Interviewer: The binder, a nanobody, covers a largely helical surface of an anti-sigma factor antagonist from Bacteroidota.

The target sequence is: MINTEKRGRIEIVSLTESKLNALTAETFREEVTLLFSENNSRVIINLTGVDYIDSTGFGALLSLLRVAKNNYGMLKLCSPEEPVKKIFSTLHLDSIFEIYSNLDECLKSFS

The starting nanobody, numbered sequentially along its chain, is: QVQLQESGGGLVQPGGSLRLSCAASGTIGSDDWMGWYRQAPGKERELVASIVPGIGTSYAESVEGRFTISRDNVKNTLYLQMNSLKPEDTAMYYCRDFDRDSWGQGTQVTVSS

Predicted starting complex, target first:
């Protein structure tokens, strides 16, 4: 469901699917949750190529943000495509998540 | 399945206050992402306030500082405290549970002198 890349202490997650919805959200949540098995984990979800997220998908992202906070870790998002970026704004989720326009900016935010 | 029922709407003068309640029947998760929407005549329904328990709240710019969303998990009730009401706050107000994709039937708020 996901691909991961490690840069230093940061795990970078990419989706293998273009949609985060009722069909994919639970598996996505389960796989990313494993990256927070230790305290102080740093995770970036790279949204490149994701063209659709519904309420179930946003629920999964919120669940992961809660996991991160409970483990004293960090969850950041980057590279939302325009349709997805608009939905974040409409649902007021851009004030809840840390969202960066690209991976480089997101990586810099950890220093 | 969850059913949501709003109450607390009514007619109020500008500058007044109202507290809306959204009672849930059935089981809702203590972590459910919930919110209040409103729809004024001739306008699209807009998200006014939301709450993600343990994470935070958000508000539309037009109501920030005047409205407060809160949730009582023991009573299964979502609240919207509305202070310093203005005529432009006149709308039908709806409760939503985003996790269950559930809506209430709405309660009318009318702000008029």
């Amino acid at each position: 469901m996901i691909n991961t890349e490690k840069r230093g202490r940061i795990e970078i997650v990419s989706l293998t699917e273009s949609k985060l919805n009722a069909l994919t959200a639970e598996t996505f949540r389960e796989e990313v949750t494993l990256l927070f098995s230790e305290n102080n984990s740093r995770v970036i979800i790279n949204l490149t190529g994701v063209d659709y997220i519904d309420s179930t998908g946003f629920g999964a992202l919120l669940s992961l943000l809660r996991v991160a906070k409970n483990n004293y870790g960090m969850l950041k998002l980057c590279s939302p495509e325009e349709p997805v970026k608009k939905i974040f704004s409409t649902l007021h989720l851009d004030s809840i998540f840390e969202i960066y326009s690209n991976l480089d900016e997101c990586l810099k935010s950890f220093s | 399945q969850v059913q949501l029922q709003e109450s607390g709407g009514g007619l109020v003068q500008p500058g007044g206050s109202l507290r809306l309640s959204c009672a849930a029947s059935g089981t809702i998760g203590s972590d459910d992402w919930m919110g209040w929407y409103r729809q004024a005549p001739g306008k699209e329904r807009e998200l006014v306030a939301s709450i993600v328990p343990g994470i935070g709240t958000s508000y539309a710019e037009s109501v920030e500082g005047r409205f407060t969303i809160s949730r009582d998990n023991v009573k299964n009730t979502l609240y919207l405290q509305m202070n310093s009401l203005k005529p432009e706050d006149t709308a039908m107000y709806y409760c939503r549970d985003f996790d269950r994709d559930s809506w209430g039937q709405g309660t009318q708020v009318t702000v008029s002198s």

What does that surface offer?

Designer: Target Phe58, Leu62, Leu91 and Leu93 form a hydrophobic patch, with Arg66 and the loop residue His92 nearby. Every structure and outcome here is computed, so the verdicts reflect predictions and not measured affinities.

Interviewer: The first trial pairs p.Val52Asp and p.Ile55Ser in CDR2. What changes?

Designer: Binder Val52 rests on target Leu62, and Ile55 on target Leu65 and Arg66. The pair is expected to reduce affinity sharply. No reliable pose emerges, perhaps because polar side chains suit this oily surface poorly.

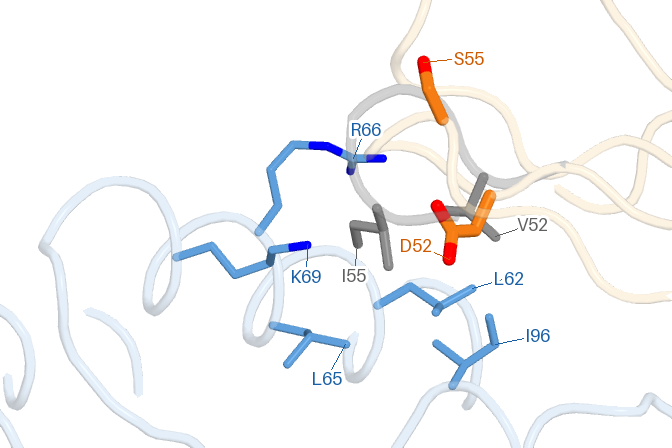
Edits p.Val52Asp and p.Ile55Ser overlaid on the earlier pose near target Leu62, Leu65 and Arg66, with old side chains gray, new ones orange and target residues blue. Dashes in these pictures mark polar contacts in a single prediction; a bond that most other predictions lack is treated as absent in the text.

Interviewer: What about p.Ser58Thr, also in CDR2?

Designer: Binder Ser58 lies against target His92. The edit outperforms in silico and enters the parent sequence, our running best. Threonine keeps that contact and reaches target Ile96, probably through its extra methyl group.

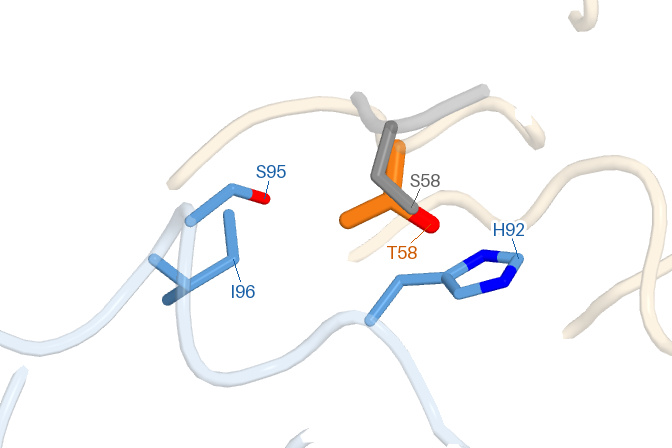
Edit p.Ser58Thr beside target His92, Ser95 and Ile96.

Interviewer: And p.Pro53Arg in the same loop?

Designer: Binder Pro53 hydrogen-bonds through its backbone to target Arg66. The edit is predicted to be very harmful. The bond survives, but the pose changes and the two arginines sit close together, suggesting charge repulsion.

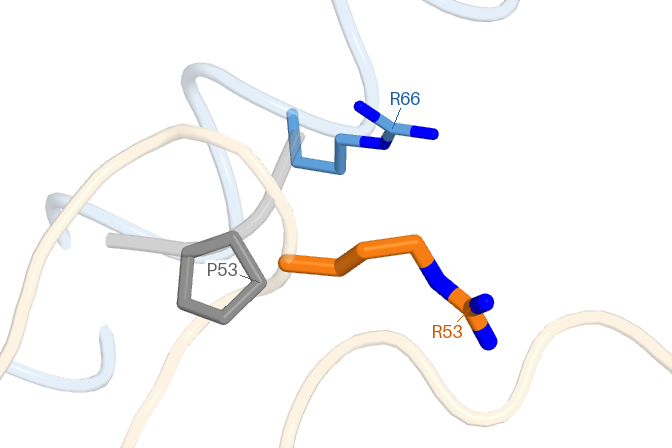
Edit p.Pro53Arg beside target Arg66.

Interviewer: How does p.Asp32Phe fare with p.Pro53Ala?

Designer: Binder Asp32, in CDR1, has no steady contact, while Pro53 makes that backbone bond. The pair is expected to enhance affinity, and both edits join the parent sequence. Phe32 settles against target Leu62, Ser63 and Arg66, Ala53 keeps the bond, and binder Thr58 gains a hydrogen bond to target His92. Extra burial may help, but neither edit can be credited alone.

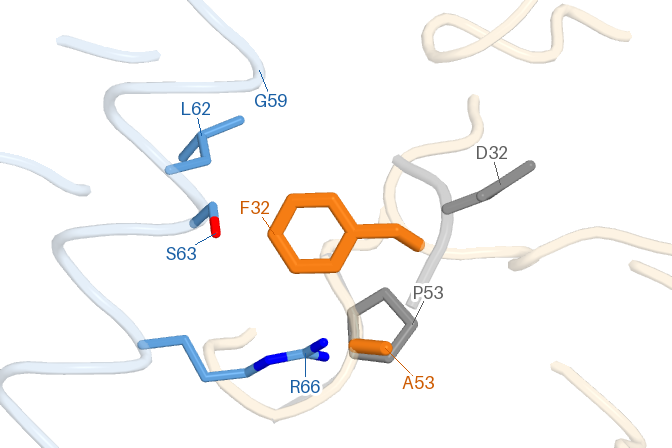
Edits p.Asp32Phe and p.Pro53Ala near target Leu62, Ser63 and Arg66.

Interviewer: What happens with p.Phe32Asn, p.Trp33Tyr and p.Tyr59His?

Designer: Binder Phe32 has the contacts just described. Trp33, in CDR1, spans target Phe58, Gly59, Leu62, Leu91 and Leu93, and Tyr59, in CDR2, grazes target His92. The trio underperforms badly in silico. Asn32 only brushes target Arg66, Tyr33 retains just Leu62 and Leu93, and His59 still skims His92. Lost hydrophobic coverage is the likely cost.

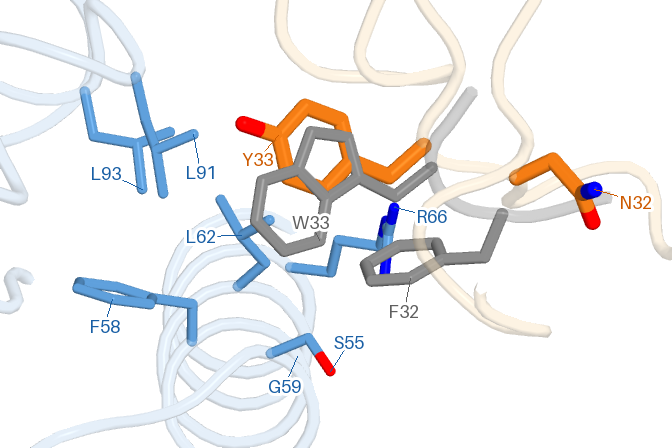
Edits p.Trp33Tyr and p.Phe32Asn near target Phe58, Leu62, Arg66, Leu91 and Leu93.

Interviewer: And p.Trp33Phe with p.Ala53Pro?

Designer: Binder Trp33 covers the hydrophobic patch, and Ala53 bonds to target Arg66. A large reduction in affinity is expected, and the pose becomes uncertain. The earlier designs accommodate proline, so I suspect the smaller ring, though the edits are not separated.

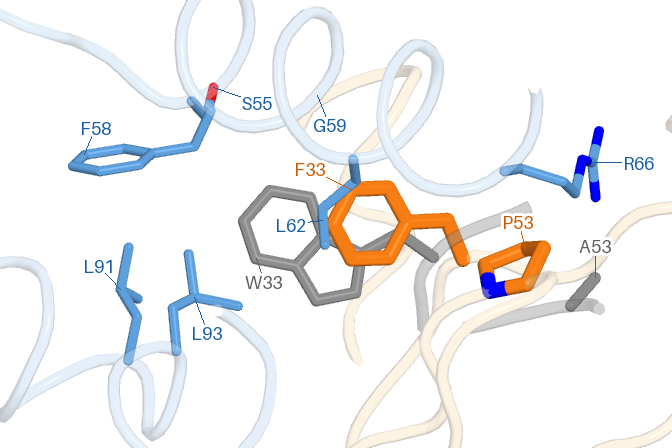
Edits p.Trp33Phe and p.Ala53Pro overlaid on the earlier pose near target Phe58, Leu62, Arg66 and Leu91.

Interviewer: What about p.Ser30Glu, p.Tyr59Asn and p.Asp99Asn?

Designer: Binder Ser30 in CDR1 and Asp99 in CDR3 lack steady contacts, and Tyr59 grazes target His92. The combination is predicted to be helpful, so the parent sequence takes all three. The new residues touch no more than the old, but binder Phe98, in CDR3, now leans on target Leu91. The effect may be indirect; the contacts don't show which edit matters.

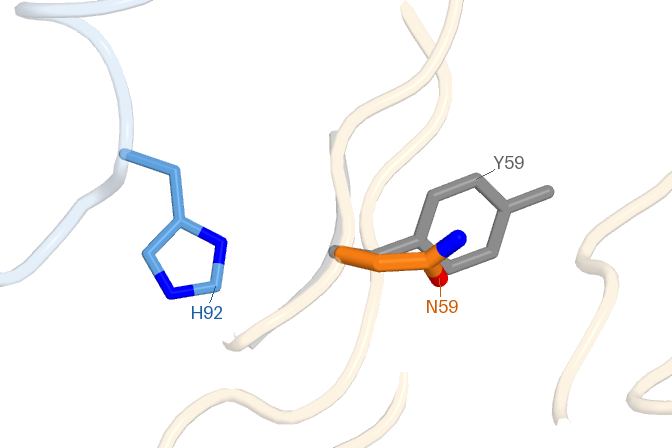
Edit p.Tyr59Asn beside target His92.

Interviewer: How do p.Val52Trp, p.Ala53Gln and p.Asn59Ser do together?

Designer: Binder Val52 meets target Leu62, Ala53 bonds to target Arg66, and Asn59 skims target His92. This variant underperforms by a wide margin in silico. It has no dependable pose, so crowding of CDR2 by two larger residues is only a guess.

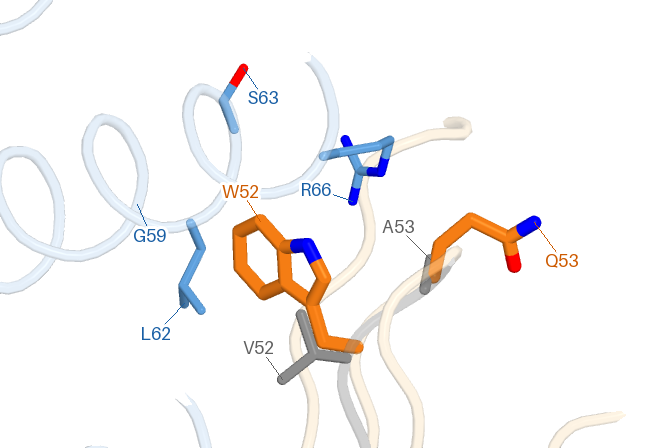
Edits p.Val52Trp and p.Ala53Gln near target Gly59, Leu62, Ser63 and Arg66.

Interviewer: And p.Trp33Met with p.Ala53Ser?

Designer: These replace the binder's ring on the hydrophobic patch and its backbone partner for target Arg66. They are predicted to be highly harmful. No clear placement emerges; flexible methionine may be a poor substitute for a broad, rigid ring.

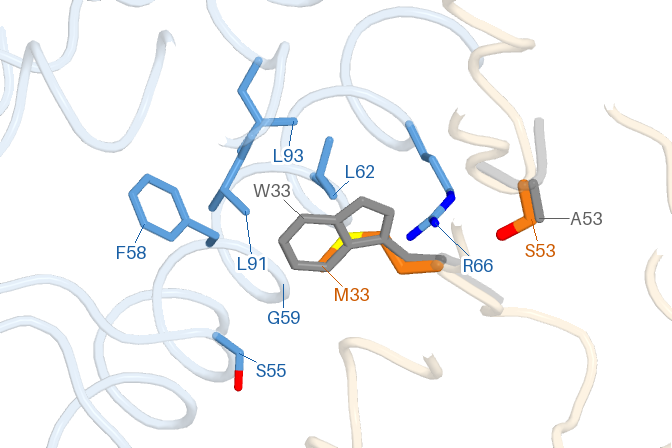
Edits p.Trp33Met and p.Ala53Ser overlaid on the earlier pose near target Phe58, Leu62, Arg66 and Leu91.

Interviewer: What comes of p.Gly54Tyr, p.Ile55Thr and p.Asn99Arg?

Designer: Binder Gly54, in CDR2, brushes target Lys69, Ile55 lies on target Leu65, Arg66 and Ile96, and Asn99 has no steady partner. Affinity is expected to fall steeply. The pose shifts: Tyr54 finds no lasting contact, Thr55 grazes target Glu30, and Arg99 approaches the like-charged target Arg29. Binder Asp31 and Ala53 lose their backbone bonds to Arg66, and Phe98 leaves Leu91. Losing isoleucine's hydrophobic bulk may contribute.

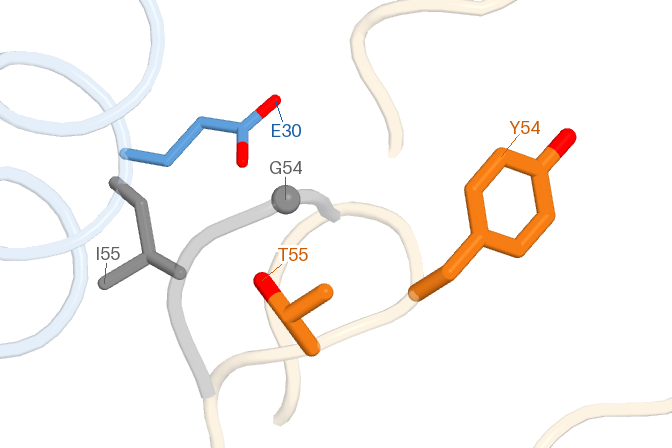
Edits p.Ile55Thr and p.Gly54Tyr near target Glu30, with the old binder overlaid on the new pose.

Interviewer: And p.Asp31Pro, p.Asn59Ser and p.Arg96Tyr?

Designer: Binder Asp31, in CDR1, lies against target Arg66 and makes a backbone bond to it. Asn59 skims target His92, and Arg96, in CDR3, skims target Leu91. In silico, the set underperforms severely. Pro31 sits on target Gly59 instead, Ser59 still grazes His92, and Tyr96 has no steady contact. Binder framework residue Leu47 also loses its backbone bond to His92. Weaker anchoring at Arg66 and His92 could explain it.

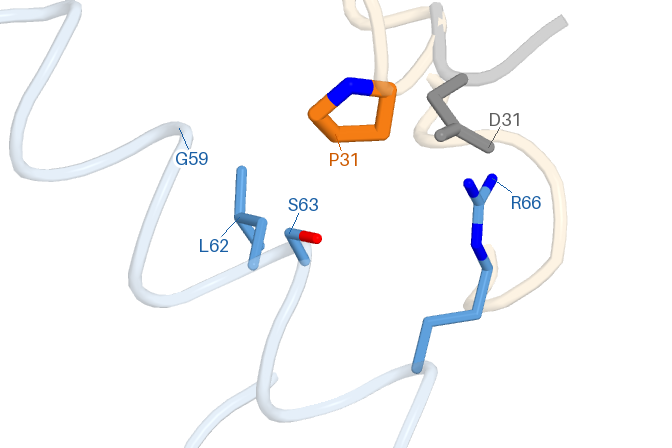
Edit p.Asp31Pro near target Gly59, Leu62, Ser63 and Arg66.

Interviewer: What does p.Asn59Lys do alone?

Designer: Binder Asn59 only grazes target His92. The edit is predicted to be harmless, with no real gain, so the parent sequence keeps asparagine. Lysine's contact is equally faint, suggesting a peripheral position.

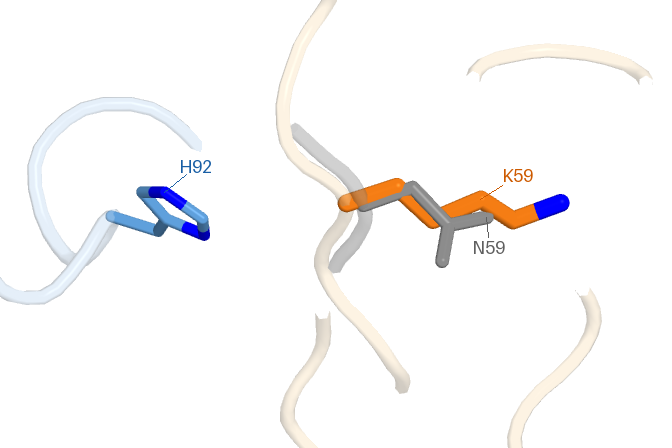
Edit p.Asn59Lys beside target His92.

Interviewer: And p.Val52Trp alone?

Designer: Binder Val52 rests on target Leu62. The edit is expected to reduce affinity greatly. Tryptophan reaches target Leu62, Leu93 and Ile96, yet binder Phe98 loses target Leu91. The bulky ring probably disturbs the fit, so touching more residues is no guarantee of improvement.

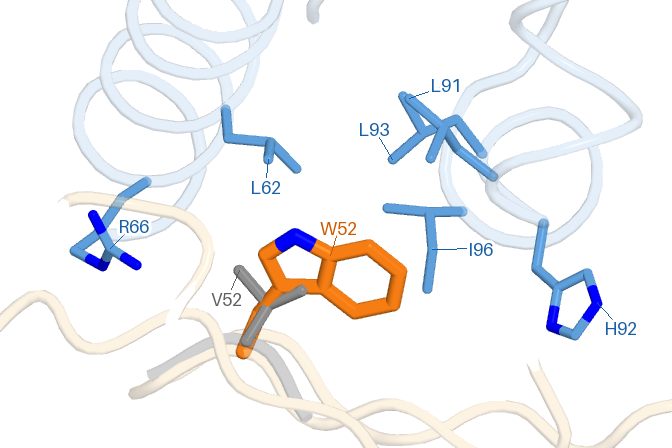
Edit p.Val52Trp among target Leu62, Leu91, Leu93 and Ile96.

Interviewer: What about restoring starting residues with p.Ala53Pro, p.Thr58Ser and p.Asn99Asp?

Designer: Binder Ala53 bonds to target Arg66, Thr58 bonds to target His92 and contacts Ile96, and Asn99 has no steady partner. The reversal is predicted to be strongly harmful. Pro53 merely brushes Arg66, Ser58 skims target His92 and Ser95, and Asp99 remains unengaged. Binder Asp31 stops resting on Arg66, and Phe98 on Leu91. Several small supports seem to go at once.

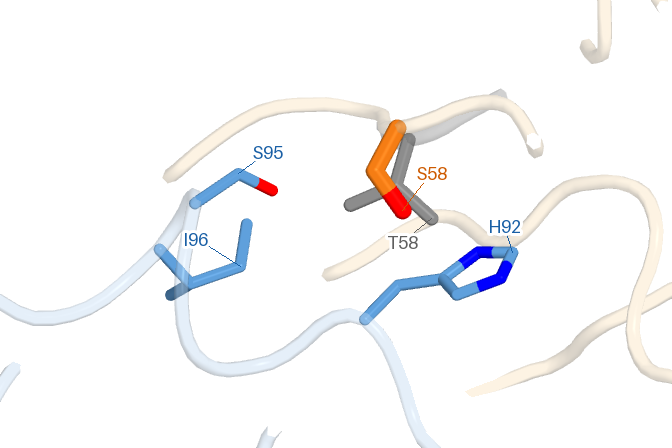
Edit p.Thr58Ser beside target His92, Ser95 and Ile96.

Interviewer: How does p.Ala53Leu fare with p.Phe98Met?

Designer: Binder Ala53 bonds to target Arg66, and Phe98 leans on target Leu91. The pair underperforms in silico. Leu53 keeps the bond and binder Phe32 adds a backbone bond to Arg66, but Asp31 no longer lies against it. Met98 only grazes target Ser55 and Leu91, so looser packing may outweigh the new bond.

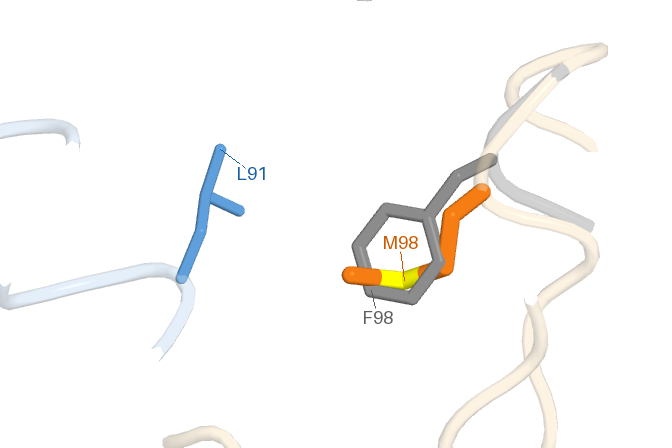
Edit p.Phe98Met beside target Leu91.

Interviewer: And p.Trp33Tyr by itself?

Designer: Binder Trp33 spans the hydrophobic patch. The predictions make this edit very harmful. Tyrosine retains only target Leu62, and binder Leu47 loses its bond to target His92. A smaller, more polar ring apparently cannot cover the same surface.

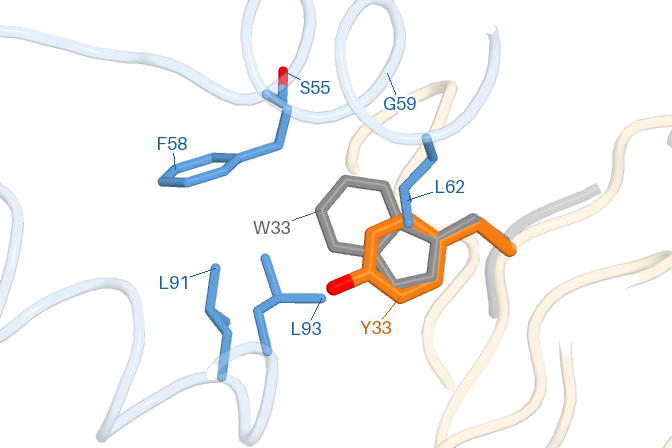
Edit p.Trp33Tyr among target Phe58, Leu62, Leu91 and Leu93.

Interviewer: What about p.Trp33Met with p.Gly54Arg?

Designer: Binder Trp33 covers that patch, while Gly54 brushes target Lys69. A major reduction in affinity is expected, with no trustworthy pose. Losing the ring fits the other Trp33 trials, though arginine near lysine could also cost something.

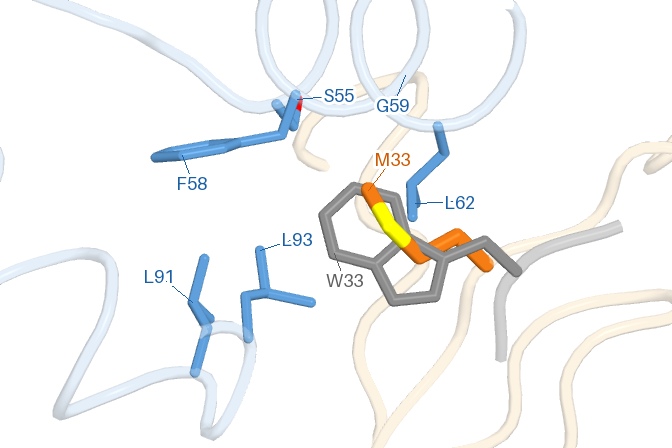
Edit p.Trp33Met overlaid near target Phe58, Leu62, Leu91 and Leu93.

Interviewer: Which design comes out best overall?

Designer: The parent sequence carrying p.Ser30Glu, p.Asp32Phe, p.Pro53Ala, p.Ser58Thr, p.Tyr59Asn and p.Asp99Asn. It far outperforms the start in silico, with a confidently modelled interface, although Phe32 is no longer among its main contacts.

Its sequence is: QVQLQESGGGLVQPGGSLRLSCAASGTIGEDFWMGWYRQAPGKERELVASIVAGIGTTNAESVEGRFTISRDNVKNTLYLQMNSLKPEDTAMYYCRDFNRDSWGQGTQVTVSS

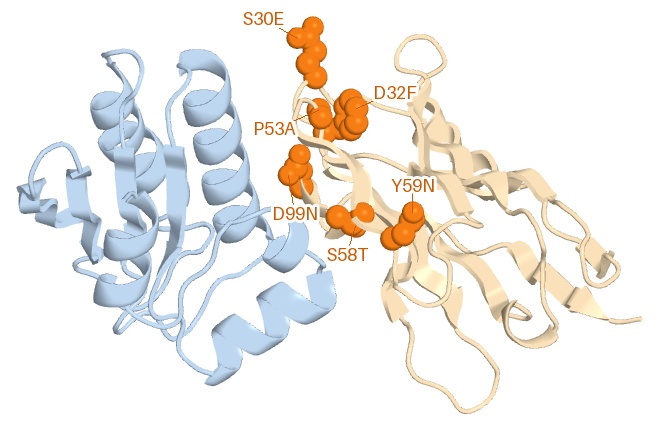
The final complex, with the target pale blue, the binder pale orange and side chains that differ from the start as orange spheres.

Interviewer: What does this target want from a binder?

Designer: The predictions favor tryptophan at binder position 33, across target Phe58, Gly59, Leu62, Leu91 and Leu93. Around it, they favor compact, hydrophobic Val52 on target Leu62, Ile55 on target Leu65, Arg66 and Ile96, and binder Leu47 and Phe98 on target Leu91. Hydrogen bonds complete the interface: the backbones of binder Asp31 and Ala53 hold target Arg66, while binder Thr58 and the Leu47 backbone hold target His92. Binder position 59 appears to have some latitude.

They disfavor smaller residues at binder position 33, tryptophan at 52 and positive charge at 53, beside target Arg66. Polar replacements at 52 and 55 also look unfavorable, though that evidence comes only from combined edits.